# Editing a minibinder along a strand of a bacterial peptidase

The binder covered a surface of a peptidase from Pseudomonadota built around one long strand, with helices alongside. Its C-terminal tail paired with that strand through backbone hydrogen bonds, while its own helices added contacts near both ends. None of these binders was made or assayed, so every structure and outcome is a computed prediction.

Target sequence: MRKLLPLCFLIITKTVSADVSENLDYVYYTVNADPNDSLLSVLNKASPIKINNHTFHGLTKWYVKWNYRWFEQPDGRCKITKVTTTYTSSIKLPELTGADSAQEQAFNNYLTALRTHELGHYDIGKQAANVIDSGIASLPEMSSCKELEATANGLGYQILDEYKIKEKQYDADTGHGKTQGAWLGGGGSTTASAPP

Starting binder, 86 residues: MSIEKIDKLLELAKKDPEFYKEILQKVEEGTATDEELAVAQEMAKSDEEARKVMERYKERREELRKEAAAKGEEFDSDLFFSKVFP

Computed backbone of the complex, before any changes:
Amino acid sequence: MRKLLPLCFLIITKTVSADVSENLDYVYYTVNADPNDSLLSVLNKASPIKINNHTFHGLTKWYVKWNYRWFEQPDGRCKITKVTTTYTSSIKLPELTGADSAQEQAFNNYLTALRTHELGHYDIGKQAANVIDSGIASLPEMSSCKELEATANGLGYQILDEYKIKEKQYDADTGHGKTQGAWLGGGGSTTASAPP
Amino acid sequence: MSIEKIDKLLELAKKDPEFYKEILQKVEEGTATDEELAVAQEMAKSDEEARKVMERYKERREELRKEAAAKGEEFDSDLFFSKVFP
């Protein structure tokens, strides 16, 4: 009776470097209070955020930049050896000047809620960047660098398309921040946060 | 890379045809900054001239990839960008 001893293979896996670096900038625009006008009106007049004839008070922009290094074997097989992903974001928000105590308090409550909403957009983009980074880093060796490139970049753009849908859903679920308290009331056409 | 700089360059490119041509020429020559390349990539979504420039840029990157492979060297891919919103 021949006993087969199990052969233990030590599998040494090279870890693909996969870290997302991130940068967030806050950008403020000045809103001058007017004792003869509402906060909503002065915000709408001052805001530079105009999209399809609608005025918004907050805007989150983000970019994902990815690149990778690969190594091509003599037979053409190609494997990712490093992924570098950068998440860059800006949040544009109003800054009120010249308000009385009551207007300043109402604005500070509104701004706190608006910032919370915009940080939700920031978090969605950060998740997209993390999923892109790990997704590309996890790709198997492929039969060519052309195939690997098409797969890696196709995955990146697919993830971005999915996260654009998530951003639209976030605005739908929150009423562009209204359910989070980003609401001044009294206006029929008030929208705090710009759509994705 | 700076979102504010990309936005400023994009506004200028839309308003000033000569400035736009200068960005596209830099992409063609391989001297564009990351911000200028991001502008060209965004314009390529709706402008045929930018699309053709980006096609030639990618072809040049493919030739550089083949040179690296011939030397047994790793190669950095192209930079890819997403600009989201509004």
């Amino acid at each position: 009776m021949r006993k087969l001893l199990p052969l233990c293979f030590l599998i040494i896996t090279k870890t693909v470097s996969a870290d997302v670096s991130e940068n967030l900038d806050y950008v403020y625009y000045t809103v001058n209070a007017d004792p003869n006008d509402s906060l909503l009106s002065v915000l709408n007049k001052a805001s530079p955020i105009k999209i399809n004839n609608h005025t918004f008070h907050g805007l989150t922009k983000w970019y994902v930049k990815w690149n990778y290094r690969w190594f091509e074997q003599p037979d053409g097989r190609c494997k990712i050896t490093k992924v570098t992903t950068t998440y860059t974001s800006s949040i544009k928000l109003p800054e009120l000047t010249g308000a009385d105590s009551a207007q300043e308090q109402a604005f500070n409550n509104y701004l706190t809620a608006l910032r919370t909403h915009e940080l939700g957009h920031y978090d969605i983009g950060k998740q997209a960047a993390n999923v892109i980074d790990s997704g590309i880093a996890s790709l198997p060796e492929m039969s060519s660098c052309k195939e690997l490139e098409a797969t890696a970049n196709g995955l990146g753009y697919q993830i971005l398309d999915e996260y654009k849908i998530k951003e639209k859903q976030y605005d739908a679920d929150t009423g562009h921040g209204k359910t989070q308290g980003a609401w001044l009331g009294g206006g029929g056409s008030t929208t705090a946060s710009a759509p994705p | 890379m700076s979102i504010e700089k990309i936005d400023k360059l994009l506004e200028l490119a839309k308003k000033d045809p000569e400035f736009y041509k200068e960005i596209l020429q830099k992409v063609e020559e391989g001297t564009a900054t990351d911000e200028e390349l991001a502008v060209a990539q965004e314009m390529a979504k709706s402008d045929e001239e930018a699309r053709k420039v980006m096609e030639r840029y990618k072809e040049r990157r493919e030739e550089l990839r083949k040179e690296a492979a011939a030397k047994g060297e790793e190669f950095d891919s192209d930079l890819f960008f997403s600009k989201v919103f509004p």

The target strand ran from about L59 to E72, presenting aromatic rings (W62, Y63, W66, Y68, W70) and positive charges (K61, K65, R69). The target's E149, N153 and L160 lay on the flanking helical surface. Each design was made from the current lead, initially the starting binder, and compared with it.

## 1. K83→F

K83→F was likely a wash. In the binder's strand, lysine and phenylalanine both rested against target Y63, so a ring apparently offered little over lysine's hydrocarbon stem. The edit was dropped.

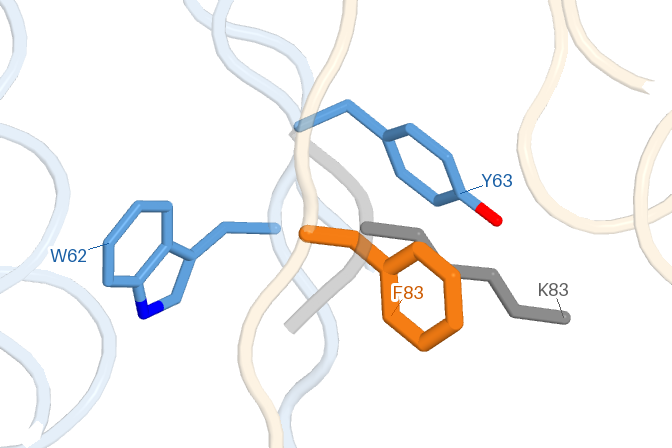
K83→F near target W62 and Y63, with the old side chain gray, the new one orange and target residues blue. The close-ups each come from a single predicted structure, whose polar contacts are dashed; a bond that most other predictions lack is treated as absent in the text.

## 2. E73→Y

Following E73→Y, the target was predicted to be bound worse than by the current lead. This loop glutamate had only grazed target F71, and the variant could not be placed reliably, leaving the cause unclear. E73 stayed.

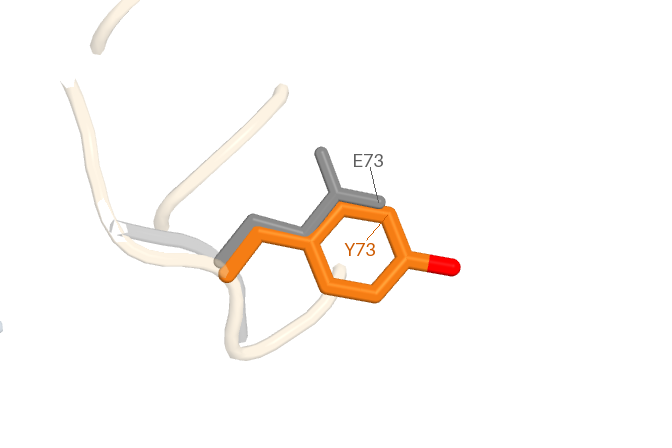
E73→Y, with no target residue close enough to be drawn.

## 3. D76→E, L79→S and K83→I

Together, D76→E, L79→S and K83→I were predicted to enhance affinity. The longer acid at loop position 76 kept the salt bridge to target R69 and added a hydrogen bond to target N67. Position 79 moved from target N67 to K65, while I83 only brushed target W62 and Y63. Binder D78 also lost an unfavorable approach to target E149. No single edit could claim the gain, and all three entered the current lead.

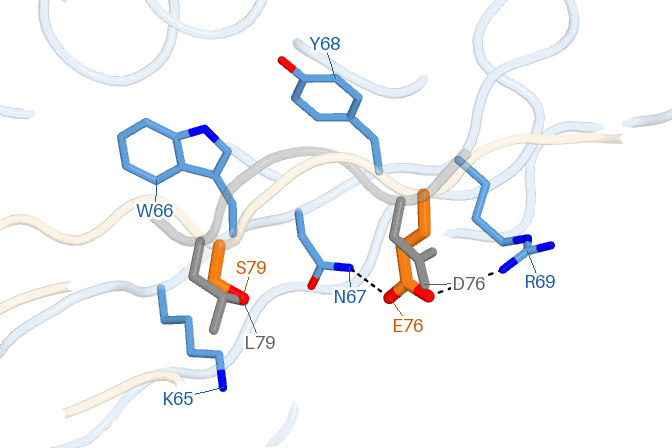
D76→E and L79→S with target K65, W66, N67, Y68 and R69.

## 4. A69→L

The computed outcome of A69→L was a loss of binding. Both side chains, on the binder's fourth helix, touched target E72. With leucine, however, binder R65 lost target C145 and binder D78 again approached target E149, suggesting that the extra bulk shifted the fit. Alanine was retained.

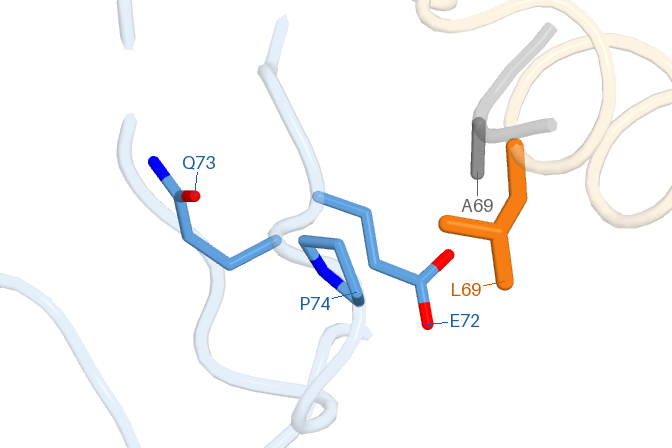
A69→L with target E72, Q73 and P74.

## 5. R65→T

R65→T was likely a setback. From the same helix, arginine had lain against target W70 and C145 and formed a salt bridge with target E72. Short, uncharged threonine kept only the W70 contact, so reach and charge probably both mattered. The edit was discarded.

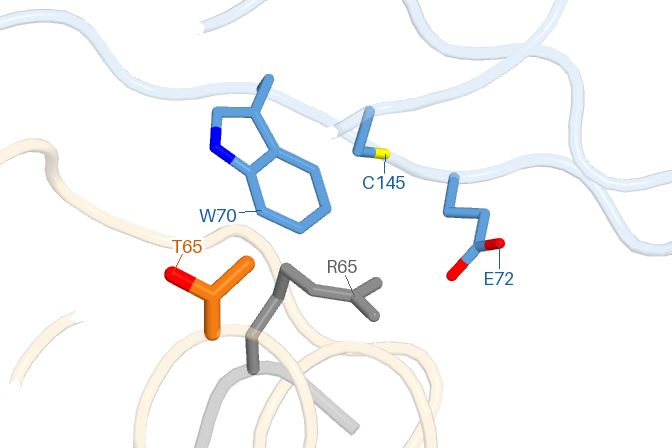
R65→T with target W70, E72 and C145.

## 6. G72→S

After G72→S, predicted binding was far weaker than for the current lead. The loop glycine had scarcely met target F71, and the variant had no dependable binding geometry. Glycine allows backbone angles that other residues resist, which this loop may have needed. It stayed.

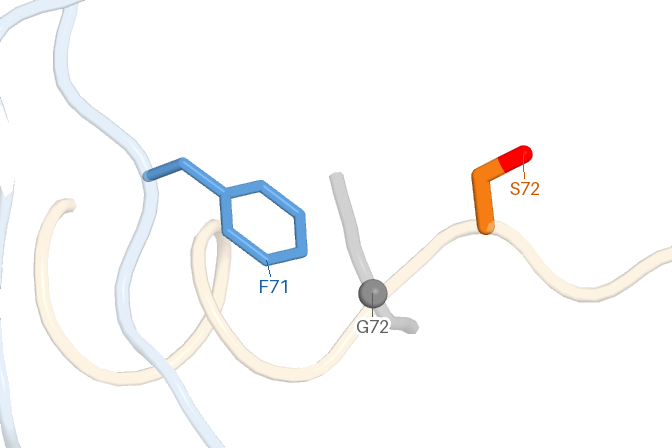
G72→S near target F71, with the variant laid onto the earlier design's pose.

## 7. F80→E

F80→E was modelled as affinity-neutral. This strand position kept its backbone bond to target W66 and its contacts with W66 and N153. Glutamate gave up target Y68 but hydrogen-bonded to target N153 and Y157, plausibly an even trade. The current lead was unchanged.

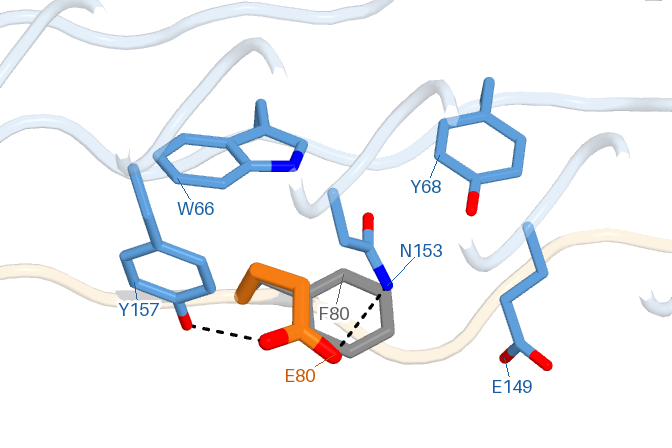
F80→E with target W66, Y68, E149, N153 and Y157.

## 8. D78→E

The expected outcome of D78→E was a gain in binding. The loop aspartate had only skimmed target W66 and N67, whereas glutamate came near target E149, a like-charge pairing that could not explain the gain. Farther along, binder V84 and P86 picked up target K164 and E167, perhaps through a resettling of the tail. This became the current lead.

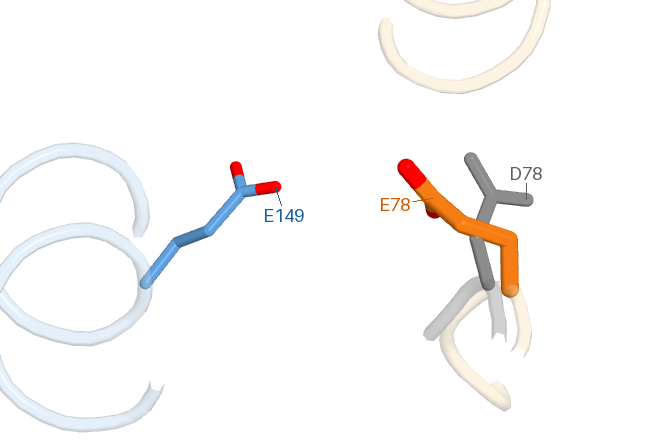
D78→E with target E149.

## 9. E76→Y, F80→H and S82→I

E76→Y, F80→H and S82→I together were likely a major setback. Tyrosine hydrogen-bonded to target R69 but lacked glutamate's salt bridge and its bond to target N67. Histidine traded target Y68 for hydrogen bonds to N153 and Y157, while isoleucine added target W66 to serine's contacts with Y157 and L160. Lost charge pairing or crowding might have been responsible, but the edits could not be separated. None was kept.

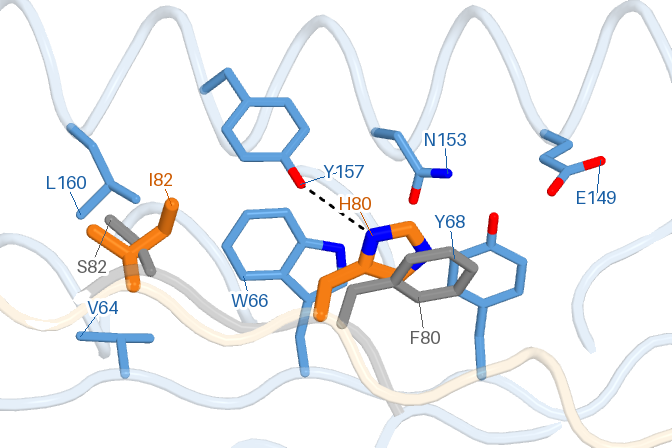
F80→H and S82→I with target V64, W66, Y68, E149, N153, Y157 and L160.

## 10. E76→D

With E76→D, the target was predicted to be bound about as well as by the current lead. Aspartate lost the hydrogen bond to target N67 but preserved the salt bridge to target R69, suggesting that charge mattered more than length. E76 remained.

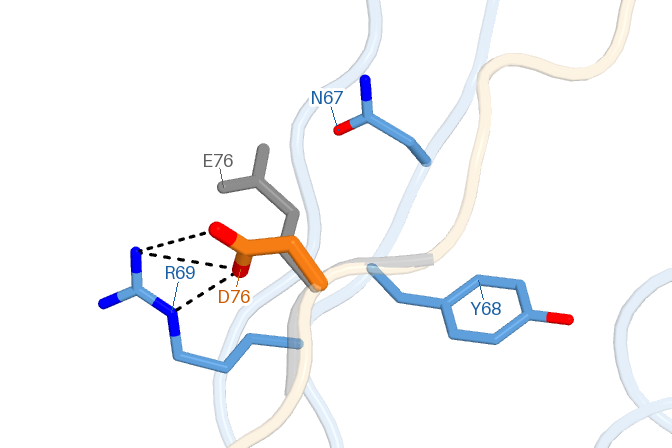
E76→D with target N67, Y68 and R69.

## 11. I83→M

The prediction for I83→M was affinity-neutral. Methionine leaned on target Y63, as isoleucine did in the current lead. Like design 1, this suggested a tolerant position, and isoleucine stayed.

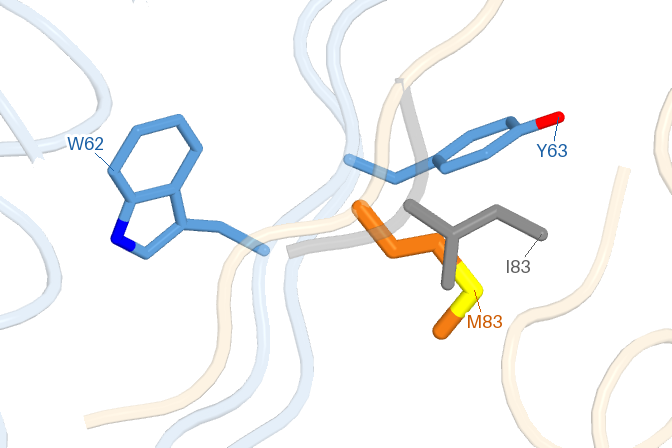
I83→M with target W62 and Y63.

## 12. R65→I and E76→Y

The computed outcome of R65→I with E76→Y was a large loss of binding. The pair removed the side chains that formed salt bridges with target E72 and R69, and no trustworthy complex emerged. This agreed with designs 5 and 9, although neither edit's share was isolated. Both were discarded.

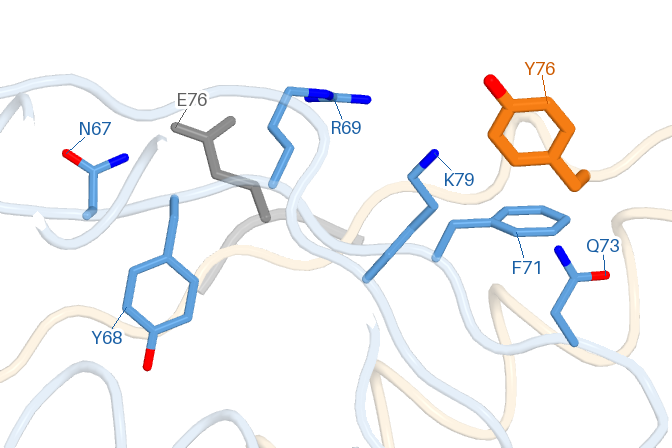
E76→Y with target N67, Y68, R69, F71, Q73 and K79, the variant laid onto the earlier design's pose.

## 13. I3→V

I3→V likely made little difference. On the binder's first helix, the smaller valine lost target W62 but still met target K61, Y63 and T88 to S90, apparently covering enough of the patch. The current lead stood.

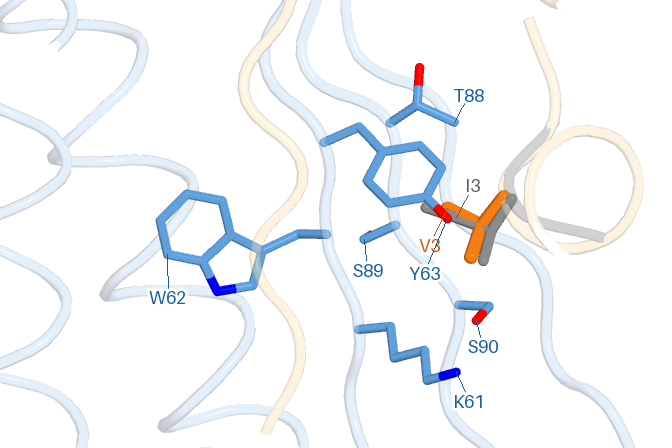
I3→V with target K61, W62, Y63, T88, S89 and S90.

## 14. A38→M

Following A38→M, predicted binding matched that of the current lead. Alanine, on the third helix, had no lasting target contact. Methionine reached target Y63, but binder P86 lost target T60 and E167, possibly offsetting any benefit. The edit was dropped.

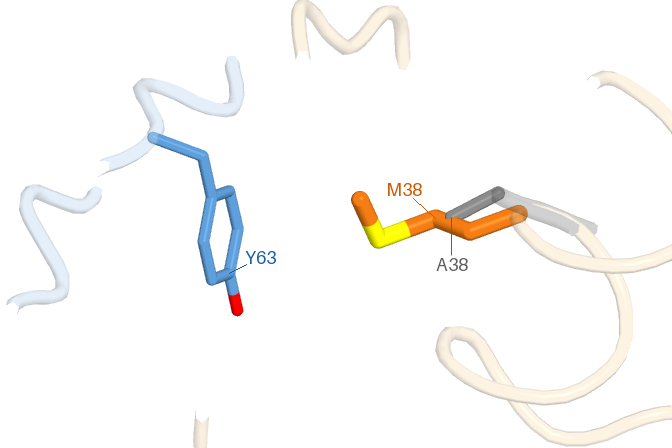
A38→M with target Y63.

## 15. F80→I

F80→I was predicted to be affinity-enhancing. Isoleucine kept the backbone bond to target W66 and the packing against W66 and N153, exchanging target Y68 for Y157. Since glutamate had merely matched phenylalanine, the advantage may have come from a compact, nonpolar, beta-branched side chain, a shape that suits strands. This became the current lead.

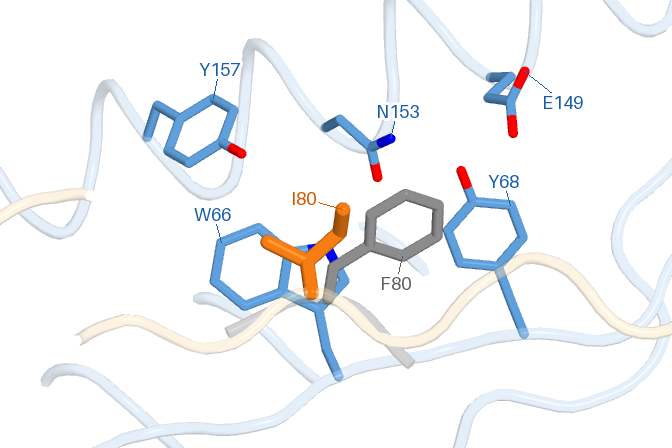
F80→I with target W66, Y68, E149, N153 and Y157.

## 16. I3→V and S82→A

The modelled outcome of I3→V with S82→A was a gain in binding. Valine again gave up target W62. Alanine kept the backbone bond to target V64 and packed against target W66 instead of L160, while binder K58 gained a salt bridge to target E149. I3→V alone had been neutral, which pointed toward S82→A, though that comparison used an earlier lead. Both edits were kept.

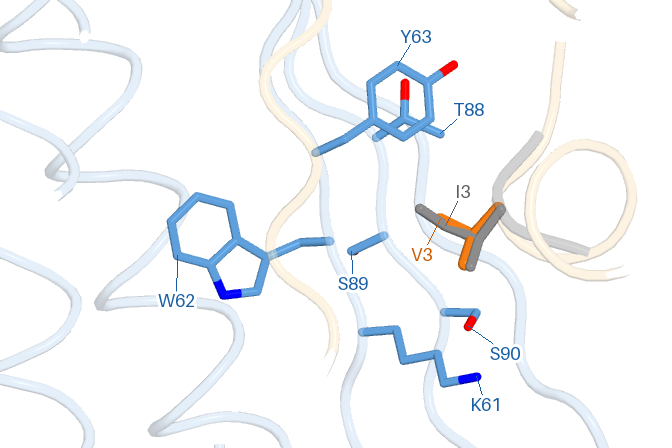
I3→V with target K61, W62, Y63, T88, S89 and S90.

## What the target wants from a binder

Design 16 was the best overall, with a confidently modelled interface and far better predicted binding than the start. It carried I3→V, D76→E, D78→E, L79→S, F80→I, S82→A and K83→I.

Final binder: MSVEKIDKLLELAKKDPEFYKEILQKVEEGTATDEELAVAQEMAKSDEEARKVMERYKERREELRKEAAAKGEEFESESIFAIVFP

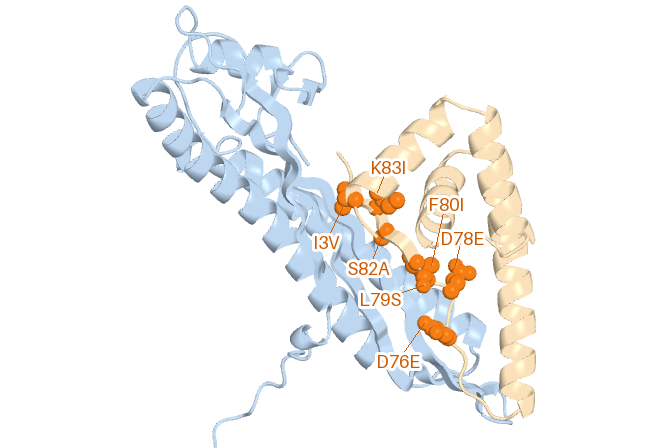
The final complex, with the target pale blue, the binder pale orange and side chains that differ from the start as orange spheres.

The predictions favored a tail that extends the target's sheet, with binder positions 75, 77, 80, 82 and 84 bonding to the backbone of target W70, Y68, W66, V64 and W62. Along it, they favored isoleucine at 80, probably a small residue at 82, and glutamate over aspartate at 78, for unclear reasons. Position 83 tolerated varied side chains against target Y63, and binder position 3 accepted either valine or isoleucine.

Around that strand, the models favored complementary charges: binder R65 against target E72, and either acid at binder 76 against target R69. Binder D7, D34 and E74 also paired with target K61, K65 and R69, though they were never varied.

The predictions argued against replacing binder R65 with a short neutral residue, enlarging A69 to leucine, or putting serine at 72 or tyrosine at 73. Tyrosine at 76 was also suspect, though it appeared only alongside other edits.